The starting design is a 92-residue minibinder directed at a DUF4259 domain-containing protein from Actinomycetes. Every structure and every effect on binding described here comes from computational prediction, not from measurement.

Target sequence: MGTWGIGHFDNDEAADSANELDDLPAGERGALIRTTLEAAAGNSGYLEAPEGMLAVAVAALVASQVPGGDPVDESYGPEEPIPVLPTELRALAVRAIDRALAEKSELDELWEEPDRPSWLAELDRLREVPATA

Starting binder sequence: QPPRVLLPKEAIKALRAAFRLLFDNGVPDVRLEGRLPDGSPVTVTARDGRITIRLGDIVLTSRPRREGDIARALFVDERTGRVVAKFIYRRR

The predicted pose of the binder on its target:
Amino acid sequence: MGTWGIGHFDNDEAADSANELDDLPAGERGALIRTTLEAAAGNSGYLEAPEGMLAVAVAALVASQVPGGDPVDESYGPEEPIPVLPTELRALAVRAIDRALAEKSELDELWEEPDRPSWLAELDRLREVPATA
Amino acid sequence: QPPRVLLPKEAIKALRAAFRLLFDNGVPDVRLEGRLPDGSPVTVTARDGRITIRLGDIVLTSRPRREGDIARALFVDERTGRVVAKFIYRRR
């Protein structure tokens, strides 16, 4: 599992999930997003980097639908549109991001100096969108 | 916003494959080739702990640092001495 940038889709897990979303019927994409967020947010054990990266990636999809949210990166994000997601996913996305930044998170442990401040700022910026909606 | 990807997709694809061969499969020497949209070649080679990416006239090199299942690679442009790309790989 590789990561090549601080962007939310700049990794193998996120890029693969974008392809999976494109291959799903449009009406099933929201359920996959919800399940991914729930899996991370509800993980009381050790959150492995693949799960954390997936959660952050789909949280970015949720945030992109919030007014003022950034569009998802076209390079590695889904090419097909995501239908309007239920608004309760915004709070779930915030919980998933918080879980990825908490202790026992391999994703949080991957990022070291000098890149860690930039990575944290990117996640903080992402979290702010659904949190304040 | 700052750029999200420092390398073209074709270079990232070759780099992902090289890291799988080196770190998941234990292949000691790697040479992978791809092409940019304009048809110019992309190569990724790995030998003696050094990974080199060639993008036309641009040459990027790294000696990845490995700690357990995590390898971290900072790619330096040989001409400028600047870090221009970063890659983190988690072995399966």

The binder's last strand pairs with the target's N-terminal strand through backbone hydrogen bonds, from binder I88 to target T3 and from binder R90 to target M1. Binder V5, I12, R16 and F87 gather around target W4, while binder K9 rests against target S75 and Y76. Salt bridges link binder R16 to target D12, binder R72 to target E112, binder K86 to target D115, and binder R90 to target E48 and E106. Each round modifies the binder and is compared with the parent sequence, the best design up to that point.

In round 1, the computed result for P2W is much tighter binding. The proline, in the binder's N-terminal loop, has no lasting contact. The tryptophan lies against target W4, G5, I6, W111 and D115, hydrogen-bonding to the W4 backbone and, through its own backbone, to D115. Its broad ring probably covers a largely nonpolar patch that proline leaves unused. This variant becomes the parent sequence.

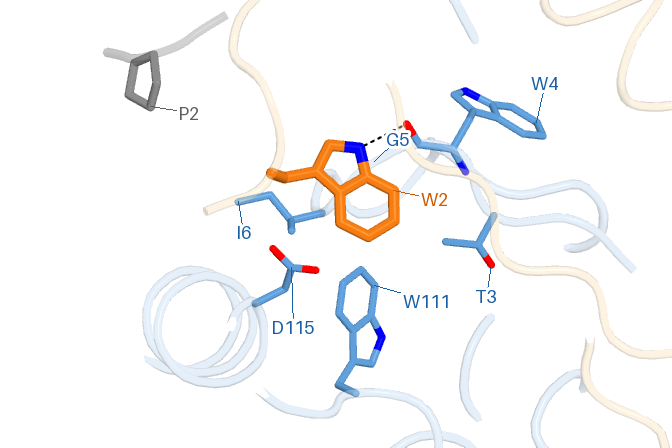
P2W (old side chain gray, new orange) near target W4, I6, W111 and D115 (blue), with the old binder laid onto the new pose. Only one of the repeated predictions is pictured each time, with dashes for its possible hydrogen bonds; some don't hold up in repeat predictions, and the text doesn't count them.

Following R16Y, Y89F and R90K in round 2, the complex is predicted to be far less stable. Binder Y16 trades salt bridges with target D12 and D16 for hydrogen bonds to D12 and M1. Binder F89 lacks the hydroxyl to bond with the target M1 backbone, and binder K90 keeps the bridge to target E106 but not E48. Any of these losses could contribute, and the parent sequence stands.

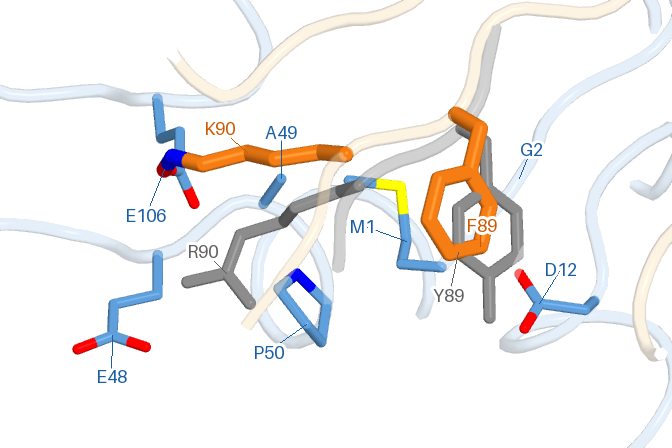
R90K and Y89F near target M1, G2, E48 and E106.

Against the parent sequence, the R72V variant of round 3 loses heavily on predicted affinity. From binder strand 6, arginine forms both a salt bridge with target E112 and a hydrogen bond to the target L110 backbone. Valine, short and uncharged, makes neither, which likely explains the loss.

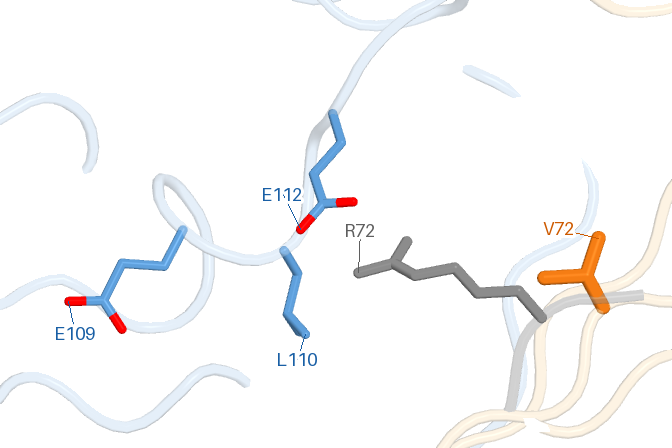
R72V near target L110 and E112.

In round 4, W2R looks like a large step backward in predicted binding. The variant cannot be placed reliably on the target. Arginine might seem a partner for target D115, but the patch around target W4, I6 and W111 apparently needs more than a long, charged side chain offers.

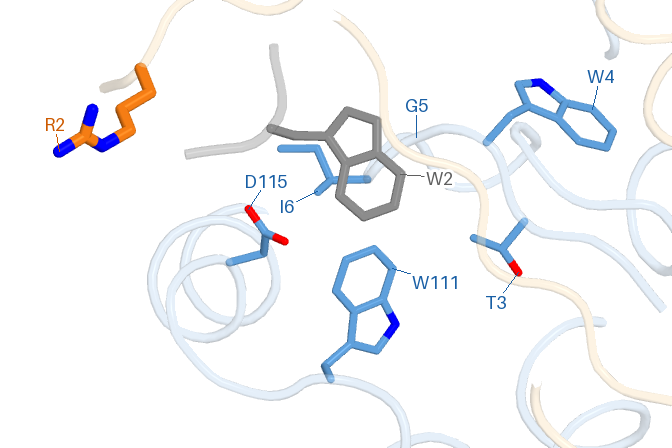
W2R near target W4, I6, W111 and D115, with the variant laid onto the earlier design's pose.

Round 5 combines R72Q, Y89R and R92Q, which are expected to weaken binding greatly. No dependable binding mode emerges. The replacements remove the charges that pair with target E112 and E13, along with the ring lying against target M1 and G2, but their effects cannot be separated.

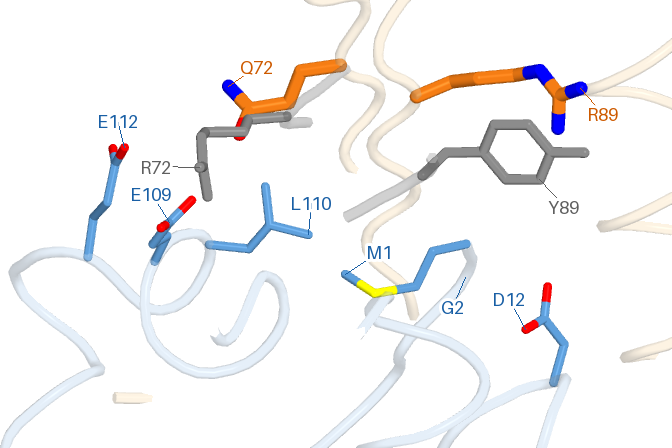
R72Q and Y89R with target M1, G2, L110 and E112.

In the R16H, I70V and R72Q variant of round 6, predicted recognition of the target is poorer than in the parent sequence. The binder shifts, and its H16 touches target D12 without the former salt bridges. Binder V70 no longer reaches target L110, and binder Q72 has no persistent contact. Shorter side chains and lost positive charge are plausible causes.

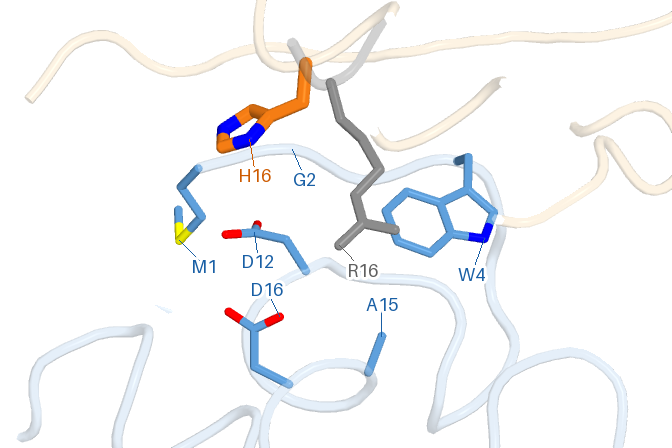
R16H near target W4, D12 and D16.

For I12F, R20H and Y89F in round 7, the calculation gives much weaker binding. In the first helix, binder F12 adds contact with target Y76, while binder H20 loses a marginal contact with target D12. Binder F89 again lacks the hydrogen bond to target M1. The binder also moves, suggesting that extra bulk beside target W4 may be hard to accommodate.

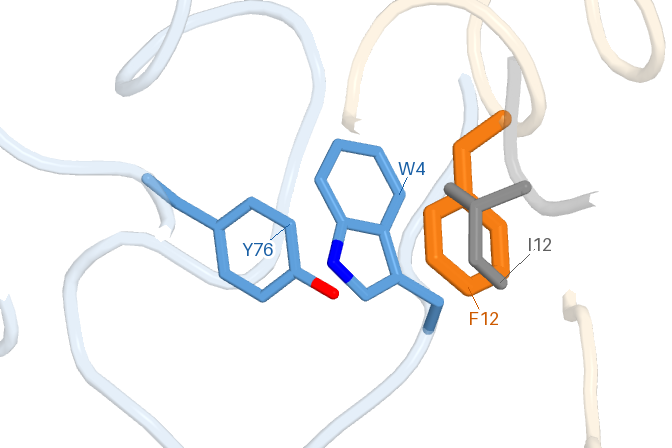
I12F near target W4 and Y76.

With K9R, R16Y and Y89N in round 8, the modelled complex is far less stable. Its arrangement is too uncertain to assign new contacts. The replaced residues engage target S75 and Y76, the acidic pair D12 and D16, and M1, respectively, so several anchors are disturbed at once.

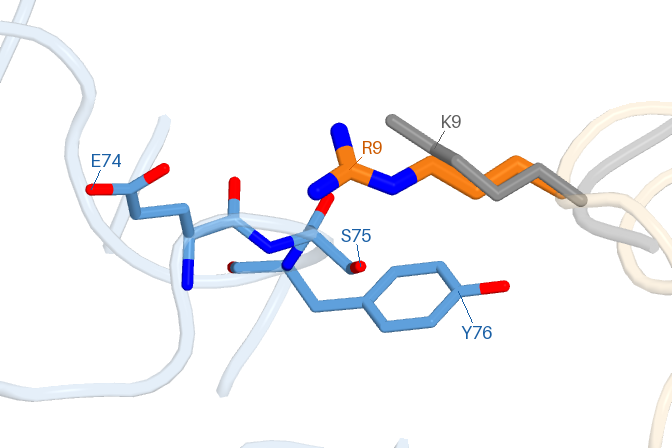
K9R near target S75 and Y76, with the variant laid onto the earlier design's pose.

In round 9, R72K falls far behind the parent sequence on predicted affinity. Although the charge is preserved, no reliable placement is found. Together with R72V, this suggests that arginine's reach and multiple hydrogen-bond donors are needed to engage target L110 and E112 together.

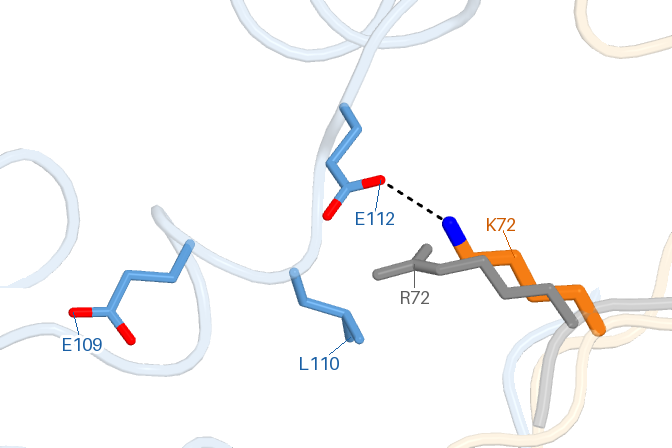
R72K near target E109, L110 and E112.

The W2F, I88Y and R92A variant of round 10 appears to be a major setback for predicted binding. Its position on the target is unresolved. Phenylalanine lacks tryptophan's size and ring NH, tyrosine adds bulk to the pairing strand, and alanine cannot bridge to target E13. No one replacement can be blamed.

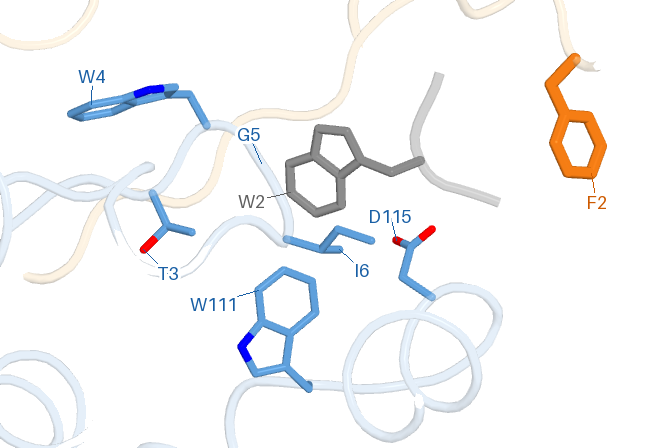
W2F near target W4, I6 and W111, with the variant laid onto the earlier design's pose.

In round 11, F87W is expected to improve binding. The phenylalanine touches target G2, T3 and W4, whereas the tryptophan touches only W4, and binder I12 gains contact with target Y76. The larger ring may fit better against target W4, although the contacts alone do not explain the gain. F87W joins the parent sequence.

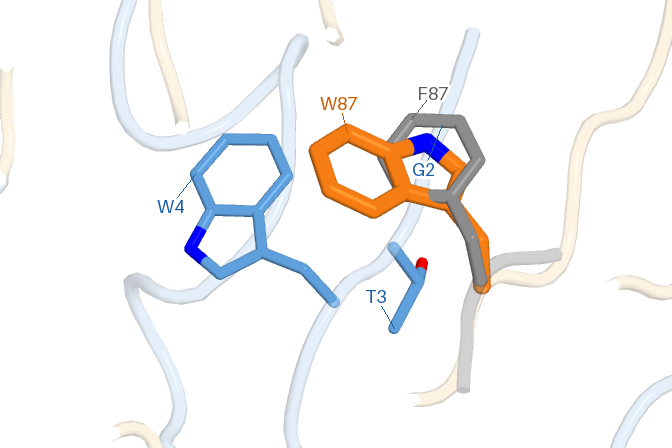
F87W near target G2, T3 and W4.

With V5N, N25D and R90E in round 12, modelled recognition of the target improves over the parent sequence. Binder N5 only grazes target W4, which valine packed against, and position 25 stays off the interface. Binder E90 keeps the backbone bond to target M1 but puts a negative charge near target E106. Binder R92, however, takes over the salt bridges to target E48 and E106 and rests on P50. This handover may underlie the gain, though no replacement is isolated. All three are carried forward.

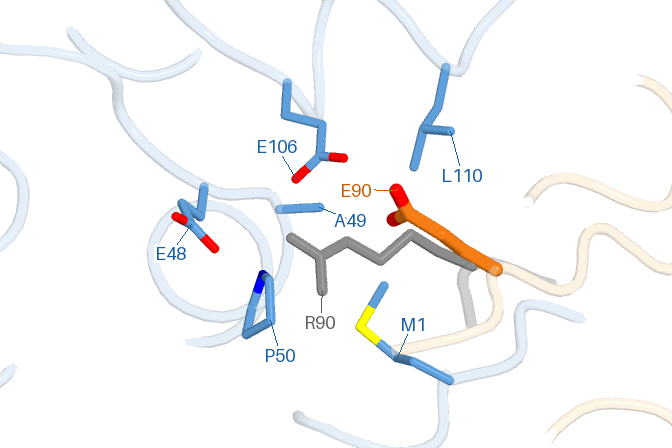
R90E near target M1, E48, P50 and E106.

Round 13 introduces W2R, I88L and Y89L, for which computed binding is much weaker. The model settles on no trustworthy arrangement. W2R did the same alone in round 4, so little can be inferred about the two leucines in the pairing strand.

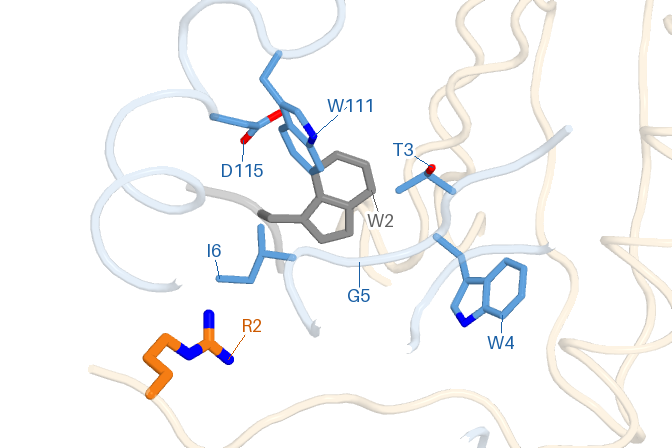
W2R near target W4, W111 and D115, with the variant laid onto the earlier design's pose.

After R65L, Y89W and E90L in round 14, the predicted stability of the complex drops sharply. Binder position 65 has no steady contact before or after. Binder L90 removes the like-charge pairing and packs against target M1 and E106. Binder W89 still covers target M1 and G2 but loses the hydrogen bond to M1, and binder W2 loses its bond to target D115. These losses may outweigh the added packing.

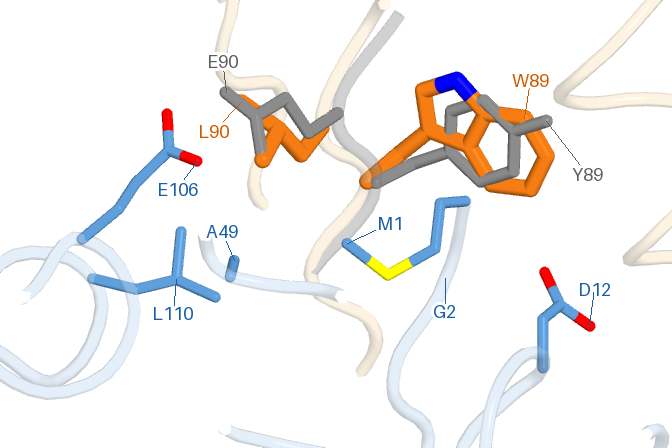
E90L and Y89W near target M1, G2 and E106.

In round 15, the R72L, E90N and R92H variant trails the parent sequence on predicted affinity. Binder N90 preserves strand pairing without the unfavorable charge. However, binder L72 loses hold of target L110 and E112, and binder H92 barely reaches target E48 and E106. New bridges from binder R20 to target D12 and D16 apparently do not compensate.

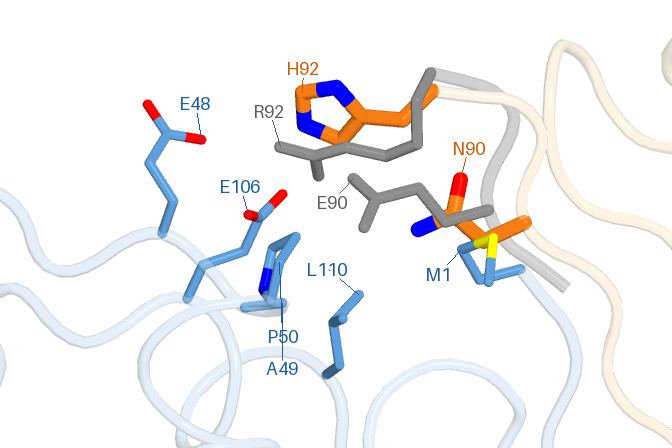
R92H and E90N near target M1, E48 and E106.

In round 16, W87Y looks markedly worse for predicted binding. Tyrosine still meets target W4 and adds G2, but binder I70 loses contact with target L110, and binder R72 loses its hydrogen bond to L110 and its packing on E112. The ring at binder position 87 may therefore influence how the neighboring strand sits. The parent sequence is retained.

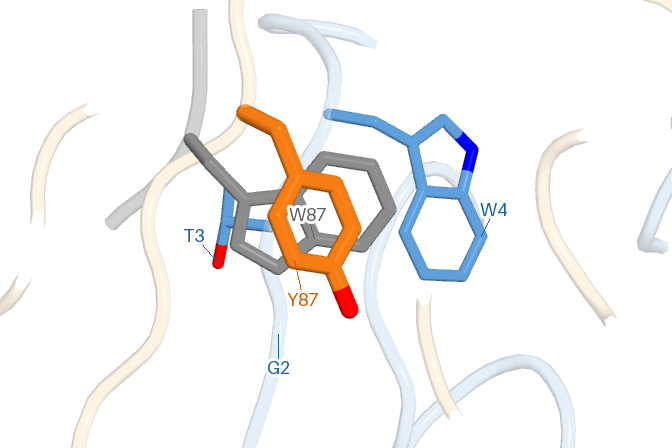
W87Y near target G2, T3 and W4.

The best design overall is that of round 12, carrying P2W, V5N, N25D, F87W and R90E. Its interface is modelled with confidence, and its predicted binding is far better than that of the starting design.

Final binder sequence: QWPRNLLPKEAIKALRAAFRLLFDDGVPDVRLEGRLPDGSPVTVTARDGRITIRLGDIVLTSRPRREGDIARALFVDERTGRVVAKWIYERR

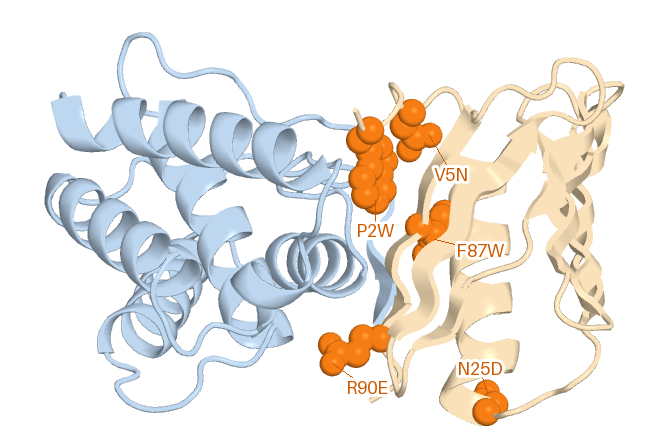
The final complex, with the target pale blue, the binder pale orange and side chains that differ from the start as orange spheres.

For this target, the predictions favor large aromatic rings around its W4: tryptophan at binder position 2, which also covers target I6 and W111, and tryptophan at position 87. They favor arginine at binder position 72, joining target L110 and E112. Single replacements support each of these choices.

The best design also pairs binder residues 88 to 90 with the target's first strand, with binder Y89 hydrogen-bonded to target M1. Binder K9, I12 and I70 supply packing, while binder R16, K86 and R92 meet acidic target residues. Evidence here is less direct, since these positions change only in combinations, or not at all for K86. Glutamate is tolerated at binder position 90 when R92 serves target E48 and E106.

The predictions argue against arginine at binder position 2, tyrosine at 87, and valine or even lysine at 72. More tentatively, they discourage replacing binder Y89 or removing the arginines that face the target's acidic patches.